Q: The target is the molybdopterin synthase catalytic subunit from Leptospiraceae.

Target sequence: MYLQEEVIDLSYLIAQAHDPSSGAVVLFSGEPRDSGGTEKKKVVHLFYEAYAPMAEPMIAQILNEATEIFHLKKAICVHRTGIVYPEESSVCVITTSSHRKEAYESNRYIIDRVKHEVPIWKKEFFSDGTSEWTLNCAGCAAGATGHERYTPLKARR

Starting minibinder sequence: QFNYRYGNSEEGIKLFIENLIEAFEAYRHLVLNKGKSHEEAKALFDELYQLVVSDPEEFKEYNKEVMQ

Here is the predicted structure of the unmutated complex.
Amino acid sequence: MYLQEEVIDLSYLIAQAHDPSSGAVVLFSGEPRDSGGTEKKKVVHLFYEAYAPMAEPMIAQILNEATEIFHLKKAICVHRTGIVYPEESSVCVITTSSHRKEAYESNRYIIDRVKHEVPIWKKEFFSDGTSEWTLNCAGCAAGATGHERYTPLKARR
Amino acid sequence: QFNYRYGNSEEGIKLFIENLIEAFEAYRHLVLNKGKSHEEAKALFDELYQLVVSDPEEFKEYNKEVMQ
């Protein structure tokens, strides 16, 4: 259950991320910026749309693969659907590991893959009354997913 | 029964996820490179998704045409 319409309670999520054998917990909160779109207009809120039958298994696989690669004790990812206001979290990623290097690296790995690969659509609404669909990954070109999406990761034997 | 086309193996799950990623790449291609609206590109994405589930070989052929 990686998608929710409700506001993300960051305090609740971080409370689920502790592990007595782990020395590191890293939290990333992706939040609306005050400007966006092709003309850098003032953003008043976002709207996210996702297809849960696709997005849920994709996020689950990303978390599983990150856990194997980085030896995580916990990995959490929650992404909002619906309307997201400024200063609310659109997406939260929390990684927990024995030491800080793996927690930082896995956190970046998870969020980059989620934004590049998972079909979650973002609509930006501007103060001038206009709106624009934009990609969740601002830098992506067609065919340009994250370098590690195929890191088919796996895979350890 | 989603798994009958892919099976329950690690390889089957990875192939399914890879095909979903490719379908979403097609959506982005239409919006970024072909000037399609979100609604037009989303409609095609929905067709591609049905093929990913029901006929992965046909998905590959159709997606190849979309990406041209």

A: All structures and outcomes here come from prediction, not from measurement.

Q: What happens with H to S at position 38 of the binder?

A: It gives a large predicted loss. In the starting design, our template for comparison, H38 sits in helix 2 against the target's W121 and W133. With serine, the binder cannot be placed reliably. A plausible reading is that serine is too small to cover those tryptophans as the histidine ring does.

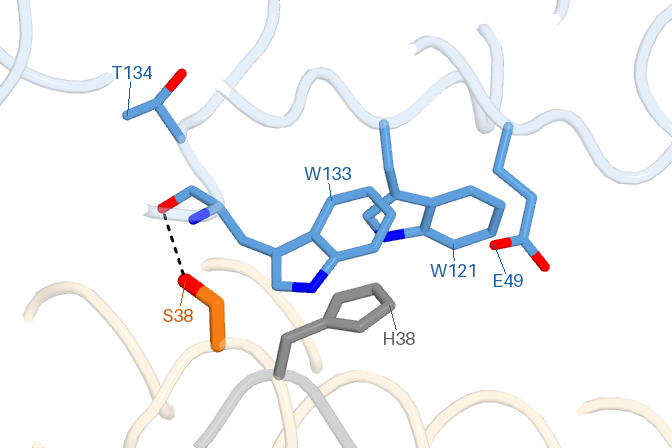
H to S at position 38, with the old side chain in gray, the new one in orange, and target residues including W121 and W133 in blue. In every panel, a dashed line is a polar contact in that particular model; the discussion ignores those that don't recur across predictions.

Q: What about N to M at position 33?

A: Predicted binding is essentially unchanged, so the template stays. N33, in helix 1, only grazes the target's A142, and methionine only grazes A144. Neither seems engaged enough to matter much.

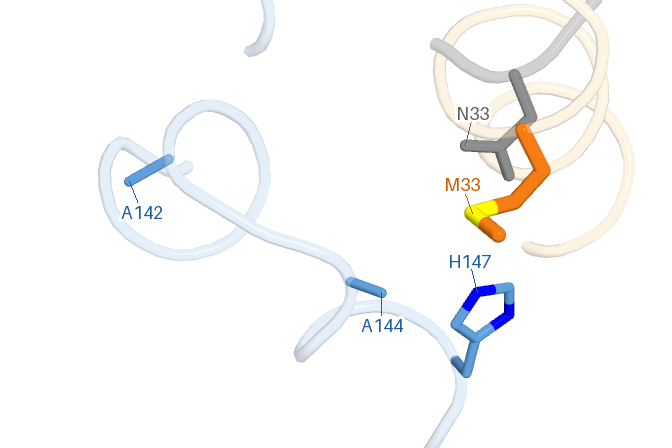
N to M at position 33, with target residues A142, A144 and H147.

Q: And L to F at position 32?

A: That is predicted to impair binding. From helix 1, leucine rests against the target's L135 and A141, and phenylalanine meets the same partners. The contacts alone do not explain the loss.

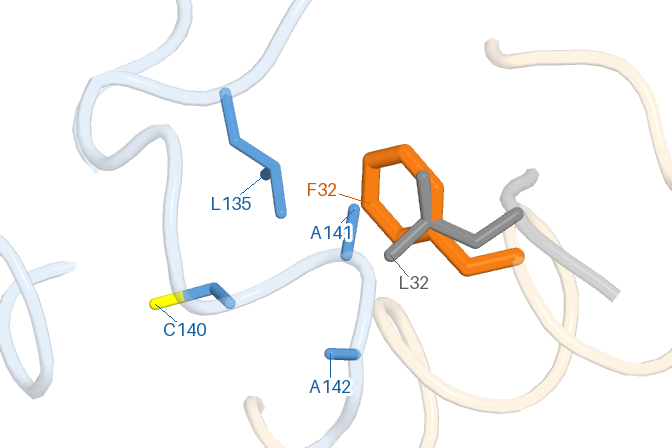
L to F at position 32, with target residues L135, C140, A141 and A142.

Q: Suppose a variant combines K to F at position 14, I to L at position 21, R to L at position 28 and F to D at position 45.

A: The predicted loss is large, and no dependable binding arrangement emerges. In the template, K14 brushes the target's Q61 and E65, and I21 lies against its E117. Binder R28 hydrogen bonds to the backbone of target H116 and contacts L135 and C140, while binder F45 covers the target's M54, P119 and W121. Leucine's side chain cannot make that hydrogen bond, and aspartate would bring charge to a nonpolar patch. Either could hurt, but this variant cannot separate the effects.

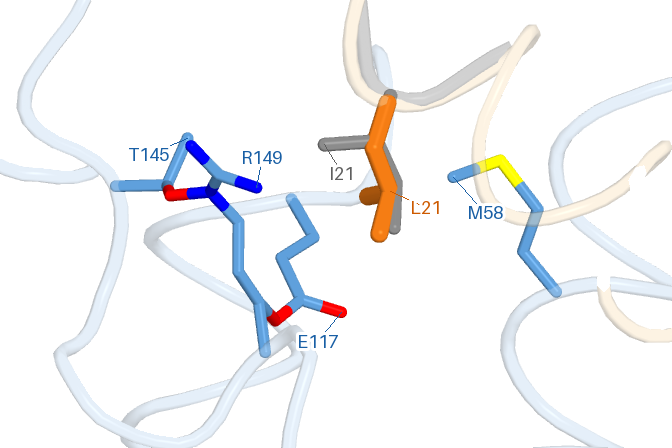
I to L at position 21, overlaid on the template's pose, with target residues M58, E117, T145 and R149.

Q: How does I to Y at position 13 fare?

A: It brings a predicted loss. I13, in helix 1, makes only glancing contact with the target's Q61, and tyrosine merely skims P57 and Q61. Meanwhile the binder's I17 loses its packing against Q61, so the larger ring may disturb a neighbor without contributing much itself.

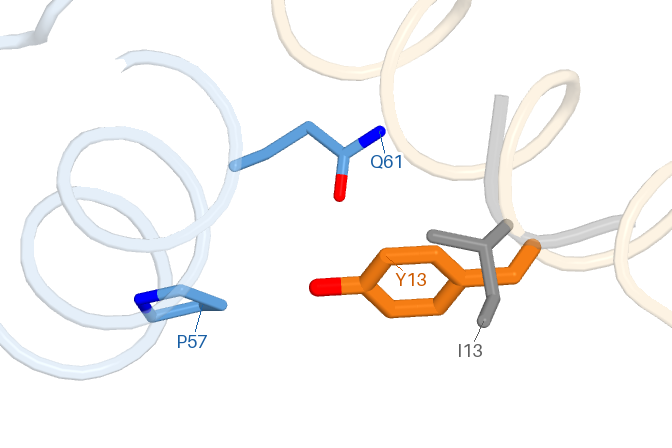
I to Y at position 13, with target residues P57 and Q61.

Q: What does D to E at position 46 do?

A: It is predicted to improve binding, and this variant becomes the template. D46, in helix 2, has no consistent target partner, whereas glutamate lies against the target's Y51. The charge is the same, so the extra methylene probably supplies the reach. Nearby, binder Y49 gains contact with target P53, and binder Q50 gains a hydrogen bond to Y51.

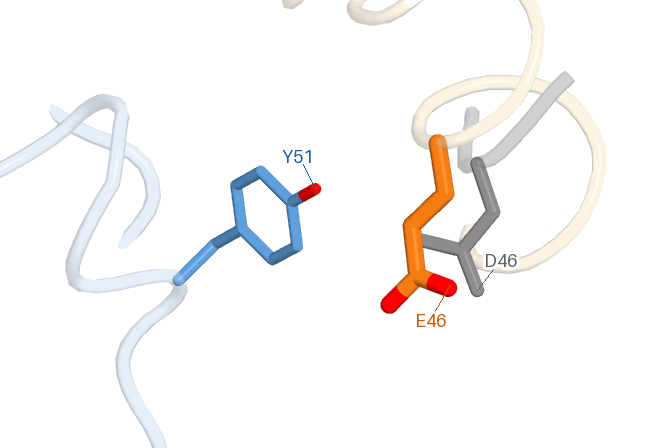
D to E at position 46, with target residue Y51.

Q: What comes of I to M at position 17, I to H at position 21, F to H at position 24 and E to P at position 25 together?

A: They give a large predicted loss, leaving the binder's placement uncertain. In the template, these helix 1 residues all meet the target: I17 at Q61, I21 at E117, F24 at E117, V118, P119 and W121, and E25 at R149. The histidines make that face more polar, and proline tends to break helices. Both may contribute, though no single mutation can be blamed.

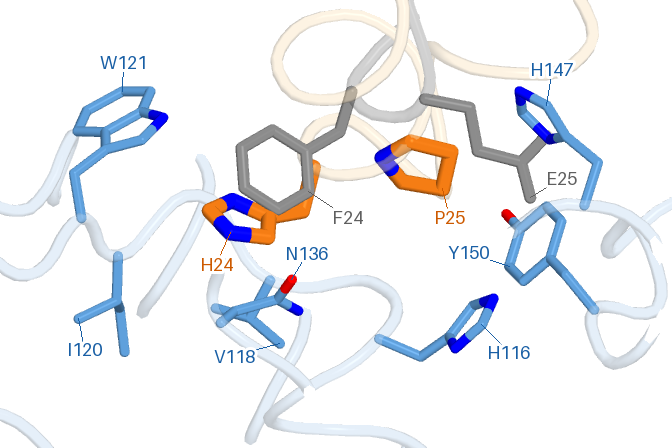
F to H at position 24 and E to P at position 25, with target residues including H116, V118, I120 and W121.

Q: And Y to L at position 27?

A: This is predicted to impair binding severely. Y27, in helix 1, both leans on the target's W121 and hydrogen bonds to it. The leucine variant has no trustworthy pose. Leucine cannot form that bond, and its branched shape may fit poorly beside the tryptophan, but this does not show that only tyrosine can serve here.

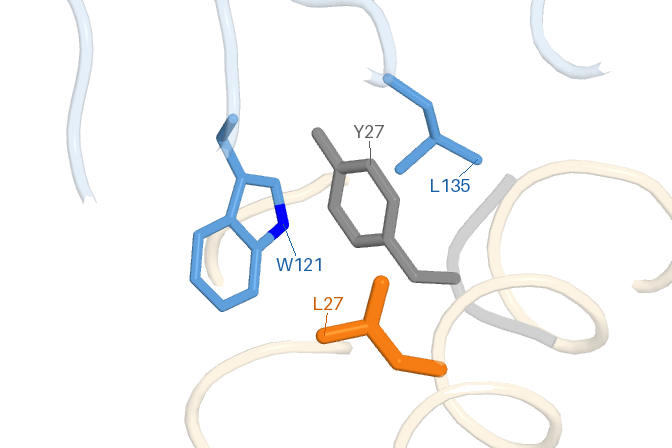
Y to L at position 27, with target residues W121 and L135.

Q: What about F to P at position 24?

A: A large predicted loss follows. F24 spreads over the target's E117, V118, P119 and W121, and with proline the complex cannot be modelled with confidence. Proline removes both the aromatic surface and a backbone hydrogen bond donor, so it likely damages helix 1 as well as the contact.

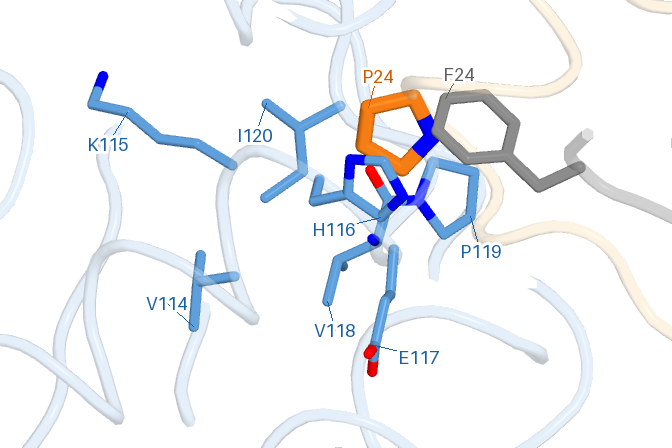
F to P at position 24, overlaid on the template's pose, with target residues V114 through I120.

Q: Consider I to Y at position 21, E to W at position 22, L to V at position 32 and Q to R at position 50.

A: Together they are predicted to impair binding greatly. Y21 keeps isoleucine's contact with target E117, and position 22 has no steady partner before or after. The shorter V32 loses target A141 and scarcely reaches L135, while R50 gives up the hydrogen bond to target Y51. The binder also shifts, bringing its I17, F24 and V31 against the target's P57, M54 and L135, respectively. Those contacts apparently do not compensate, and each mutation's share is unclear.

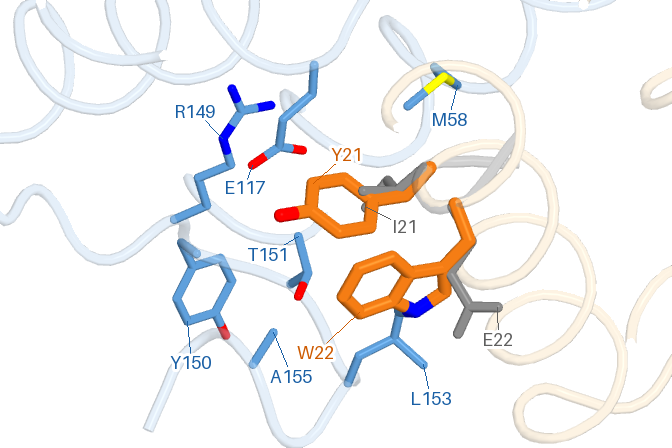
I to Y at position 21 and E to W at position 22, with target residues including M58, E117 and R149.

Q: How about F to A at position 24?

A: The result is a predicted loss. In place of the ring's broad contact with the target's E117 through P119 and W121, alanine only brushes M54 and E117. The hydrogen bonds from binder Y27 to target W121 and from binder Q50 to target Y51 also disappear. Alanine suits a helix, which may be why it costs less than proline.

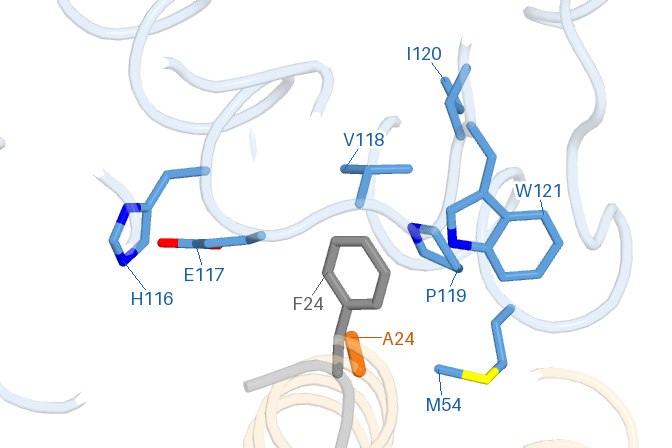
F to A at position 24, with target residues including M54, E117, P119 and W121.

Q: What happens with Y to W at position 49?

A: Tryptophan is predicted to impair binding. Y49, in helix 2, nestles against the target's Y51, P53 and M54. W49 keeps Y51 and M54 but loses P53, and the binder's E46 and Q50 both lose their hold on Y51. The bulkier ring may fit this patch awkwardly.

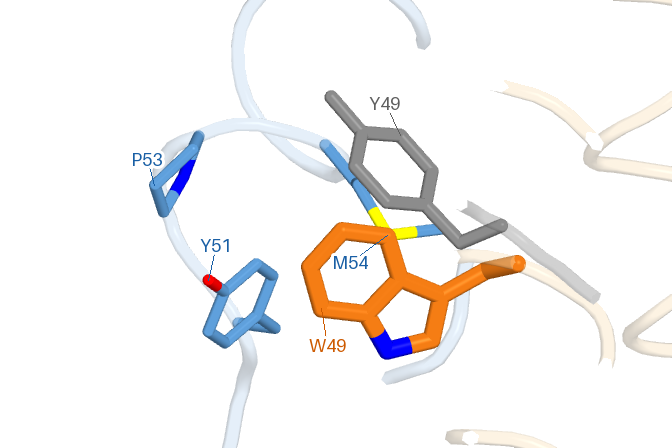
Y to W at position 49, with target residues Y51, P53 and M54.

Q: And Y to F at position 49?

A: That is about neutral for predicted binding, and the template keeps tyrosine. Phenylalanine preserves the contacts with target Y51, P53 and M54, suggesting that the ring does the work and the hydroxyl adds little.

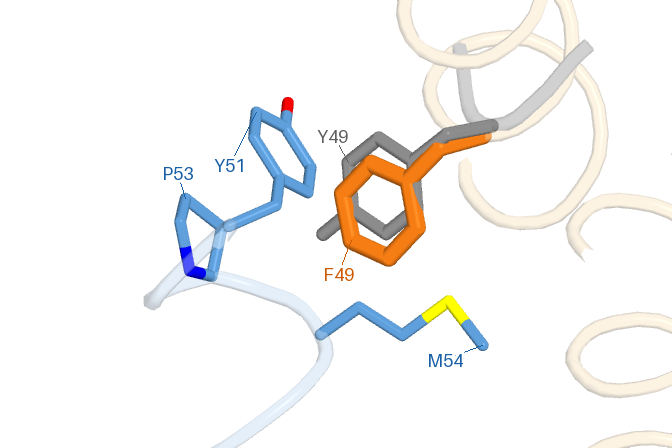
Y to F at position 49, with target residues Y51, P53 and M54.

Q: What does I to R at position 21 give?

A: It gives a predicted loss. Arginine keeps isoleucine's packing against target E117 and adds a salt bridge to it, but also comes close to the target's positively charged R113. Binder I17 and F24 pick up target P57 and M54, respectively, while binder Q50 loses its hydrogen bond. Repulsion from R113 may help outweigh the new salt bridge.

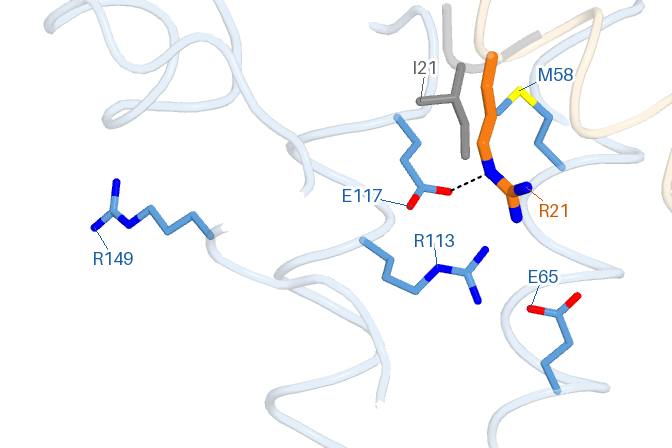
I to R at position 21, with target residues including R113 and E117.

Q: Take E to A at position 18, E to K at position 39, K to E at position 42 and F to T at position 45. How does that variant fare?

A: It shows a large predicted loss, with no reliable placement on the target. In the template, E18 has no steady partner and E39 just skims target W133. Binder K42, however, lies against target W121 and E49, forming a salt bridge with the latter, and binder F45 covers the target's Y51, M54, P119 and W121. Reversing the charge beside E49 and shrinking F45 are the likelier causes, though neither is isolated.

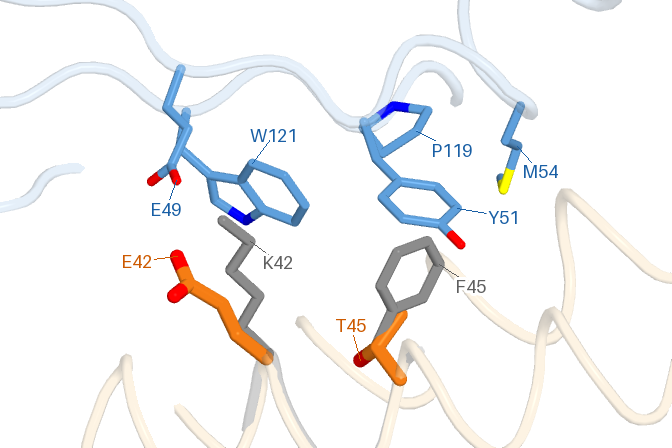
K to E at position 42 and F to T at position 45, overlaid on the template's pose, with target residues E49, Y51, M54, P119 and W121.

Q: What about Y to L at position 49?

A: Leucine is predicted to impair binding sharply. It still meets the target's Y51 and M54 but misses P53, and binder Q50 loses its hydrogen bond to Y51. Tyrosine and phenylalanine both reach P53, while leucine and tryptophan do not, which suggests that a single aromatic ring fits best. The contacts do not explain why leucine costs more than tryptophan.

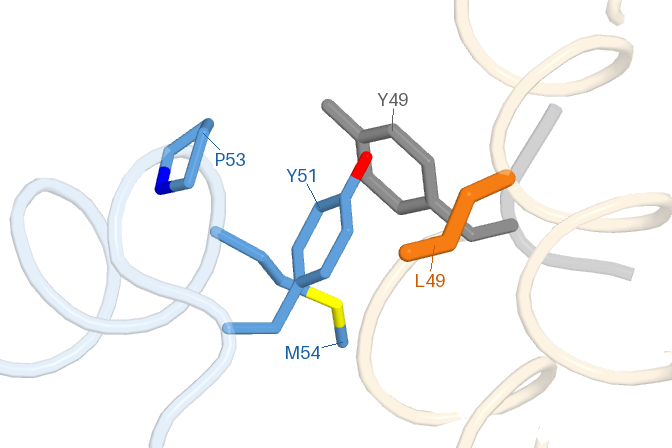
Y to L at position 49, with target residues Y51, P53 and M54.

Q: And F to M at position 45?

A: This yields a large predicted gain and becomes the template, with E46 retained. From helix 2, methionine touches the same target residues as phenylalanine: Y51, M54, P119 and W121. Elsewhere, binder F16 and I17 gain contact with target P57, although binder Q50 loses its hydrogen bond. A flexible, still nonpolar side chain may let helix 1 settle more closely against the target.

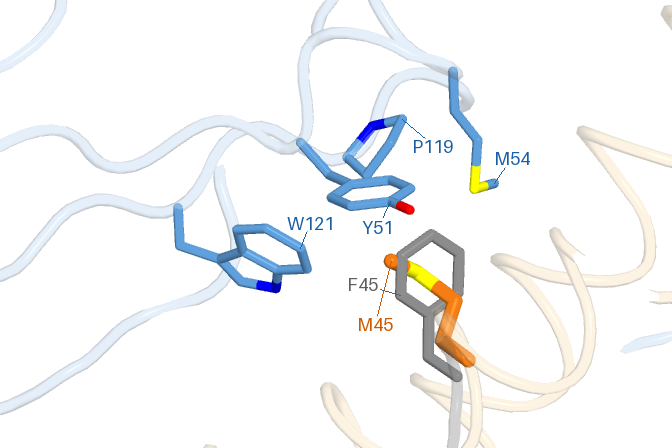
F to M at position 45, with target residues Y51, M54, P119 and W121.

Q: What happens with R to P at position 5, F to Y at position 16, Y to A at position 27 and R to K at position 28?

A: The combination is predicted to improve binding, and all these mutations enter the template. Position 5, in a loop, has no steady target contact either way. Y16 trades packing against target P57 for a light touch on P53. A27 still meets target W121 but without the hydrogen bond, and K28 preserves arginine's contact with target L135 and its bond to the H116 backbone. Binder K42 and M45 lose W121, while binder F2 now rests on the target's E56, P57 and A60. Proline may steer the loop to allow this, but no mutation can take individual credit.

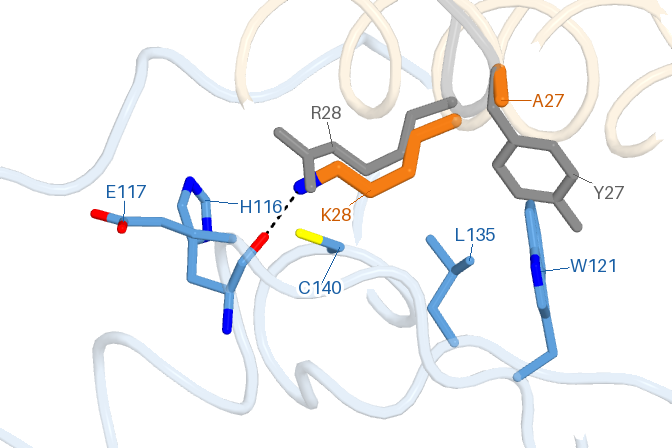
R to K at position 28 and Y to A at position 27, with target residues including H116, W121 and L135.

Q: Which design ranks best overall?

A: That variant does, with a large predicted gain over the start and a confidently modelled interface. It carries P5, Y16, A27, K28, M45 and E46.

Its sequence is: QFNYPYGNSEEGIKLYIENLIEAFEAAKHLVLNKGKSHEEAKALMEELYQLVVSDPEEFKEYNKEVMQ

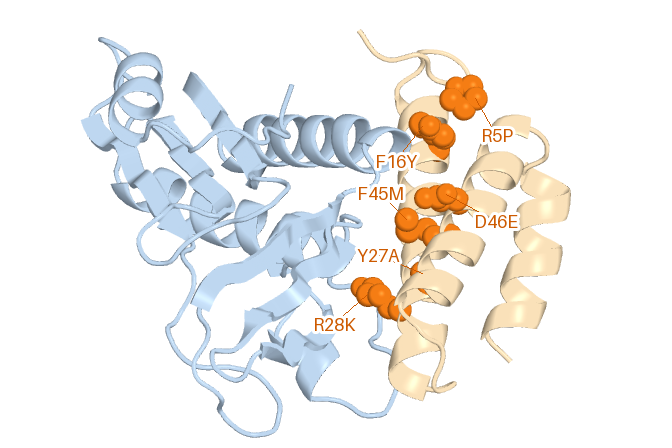
The whole final complex, with the target in pale blue, the binder in pale orange, and side chains that differ from the start as orange spheres.

Q: What does this target want from a binder?

A: The predictions favor two helices that cover the target's M54, M58, P119 and W121 with well-fitting nonpolar side chains. On binder helix 1, that means aliphatic residues at positions 17, 20 and 21, phenylalanine at 24, and leucine at 32 beside target L135. Lysine or arginine at 28 supplies a hydrogen bond to the target's H116 backbone.

On helix 2, they favor histidine at 38 against the target's tryptophans, lysine at 42 opposite its E49, methionine at 45, glutamate at 46 reaching its Y51, and tyrosine or phenylalanine at 49. The binder's F2 can extend the interface around target P57.

They disfavor proline or alanine at 24, serine at 38, arginine at 21, tyrosine at 13, phenylalanine at 32, and leucine or tryptophan at 49. Leucine is also best avoided at 27, where the predictions accept tyrosine or, at least alongside other mutations, alanine.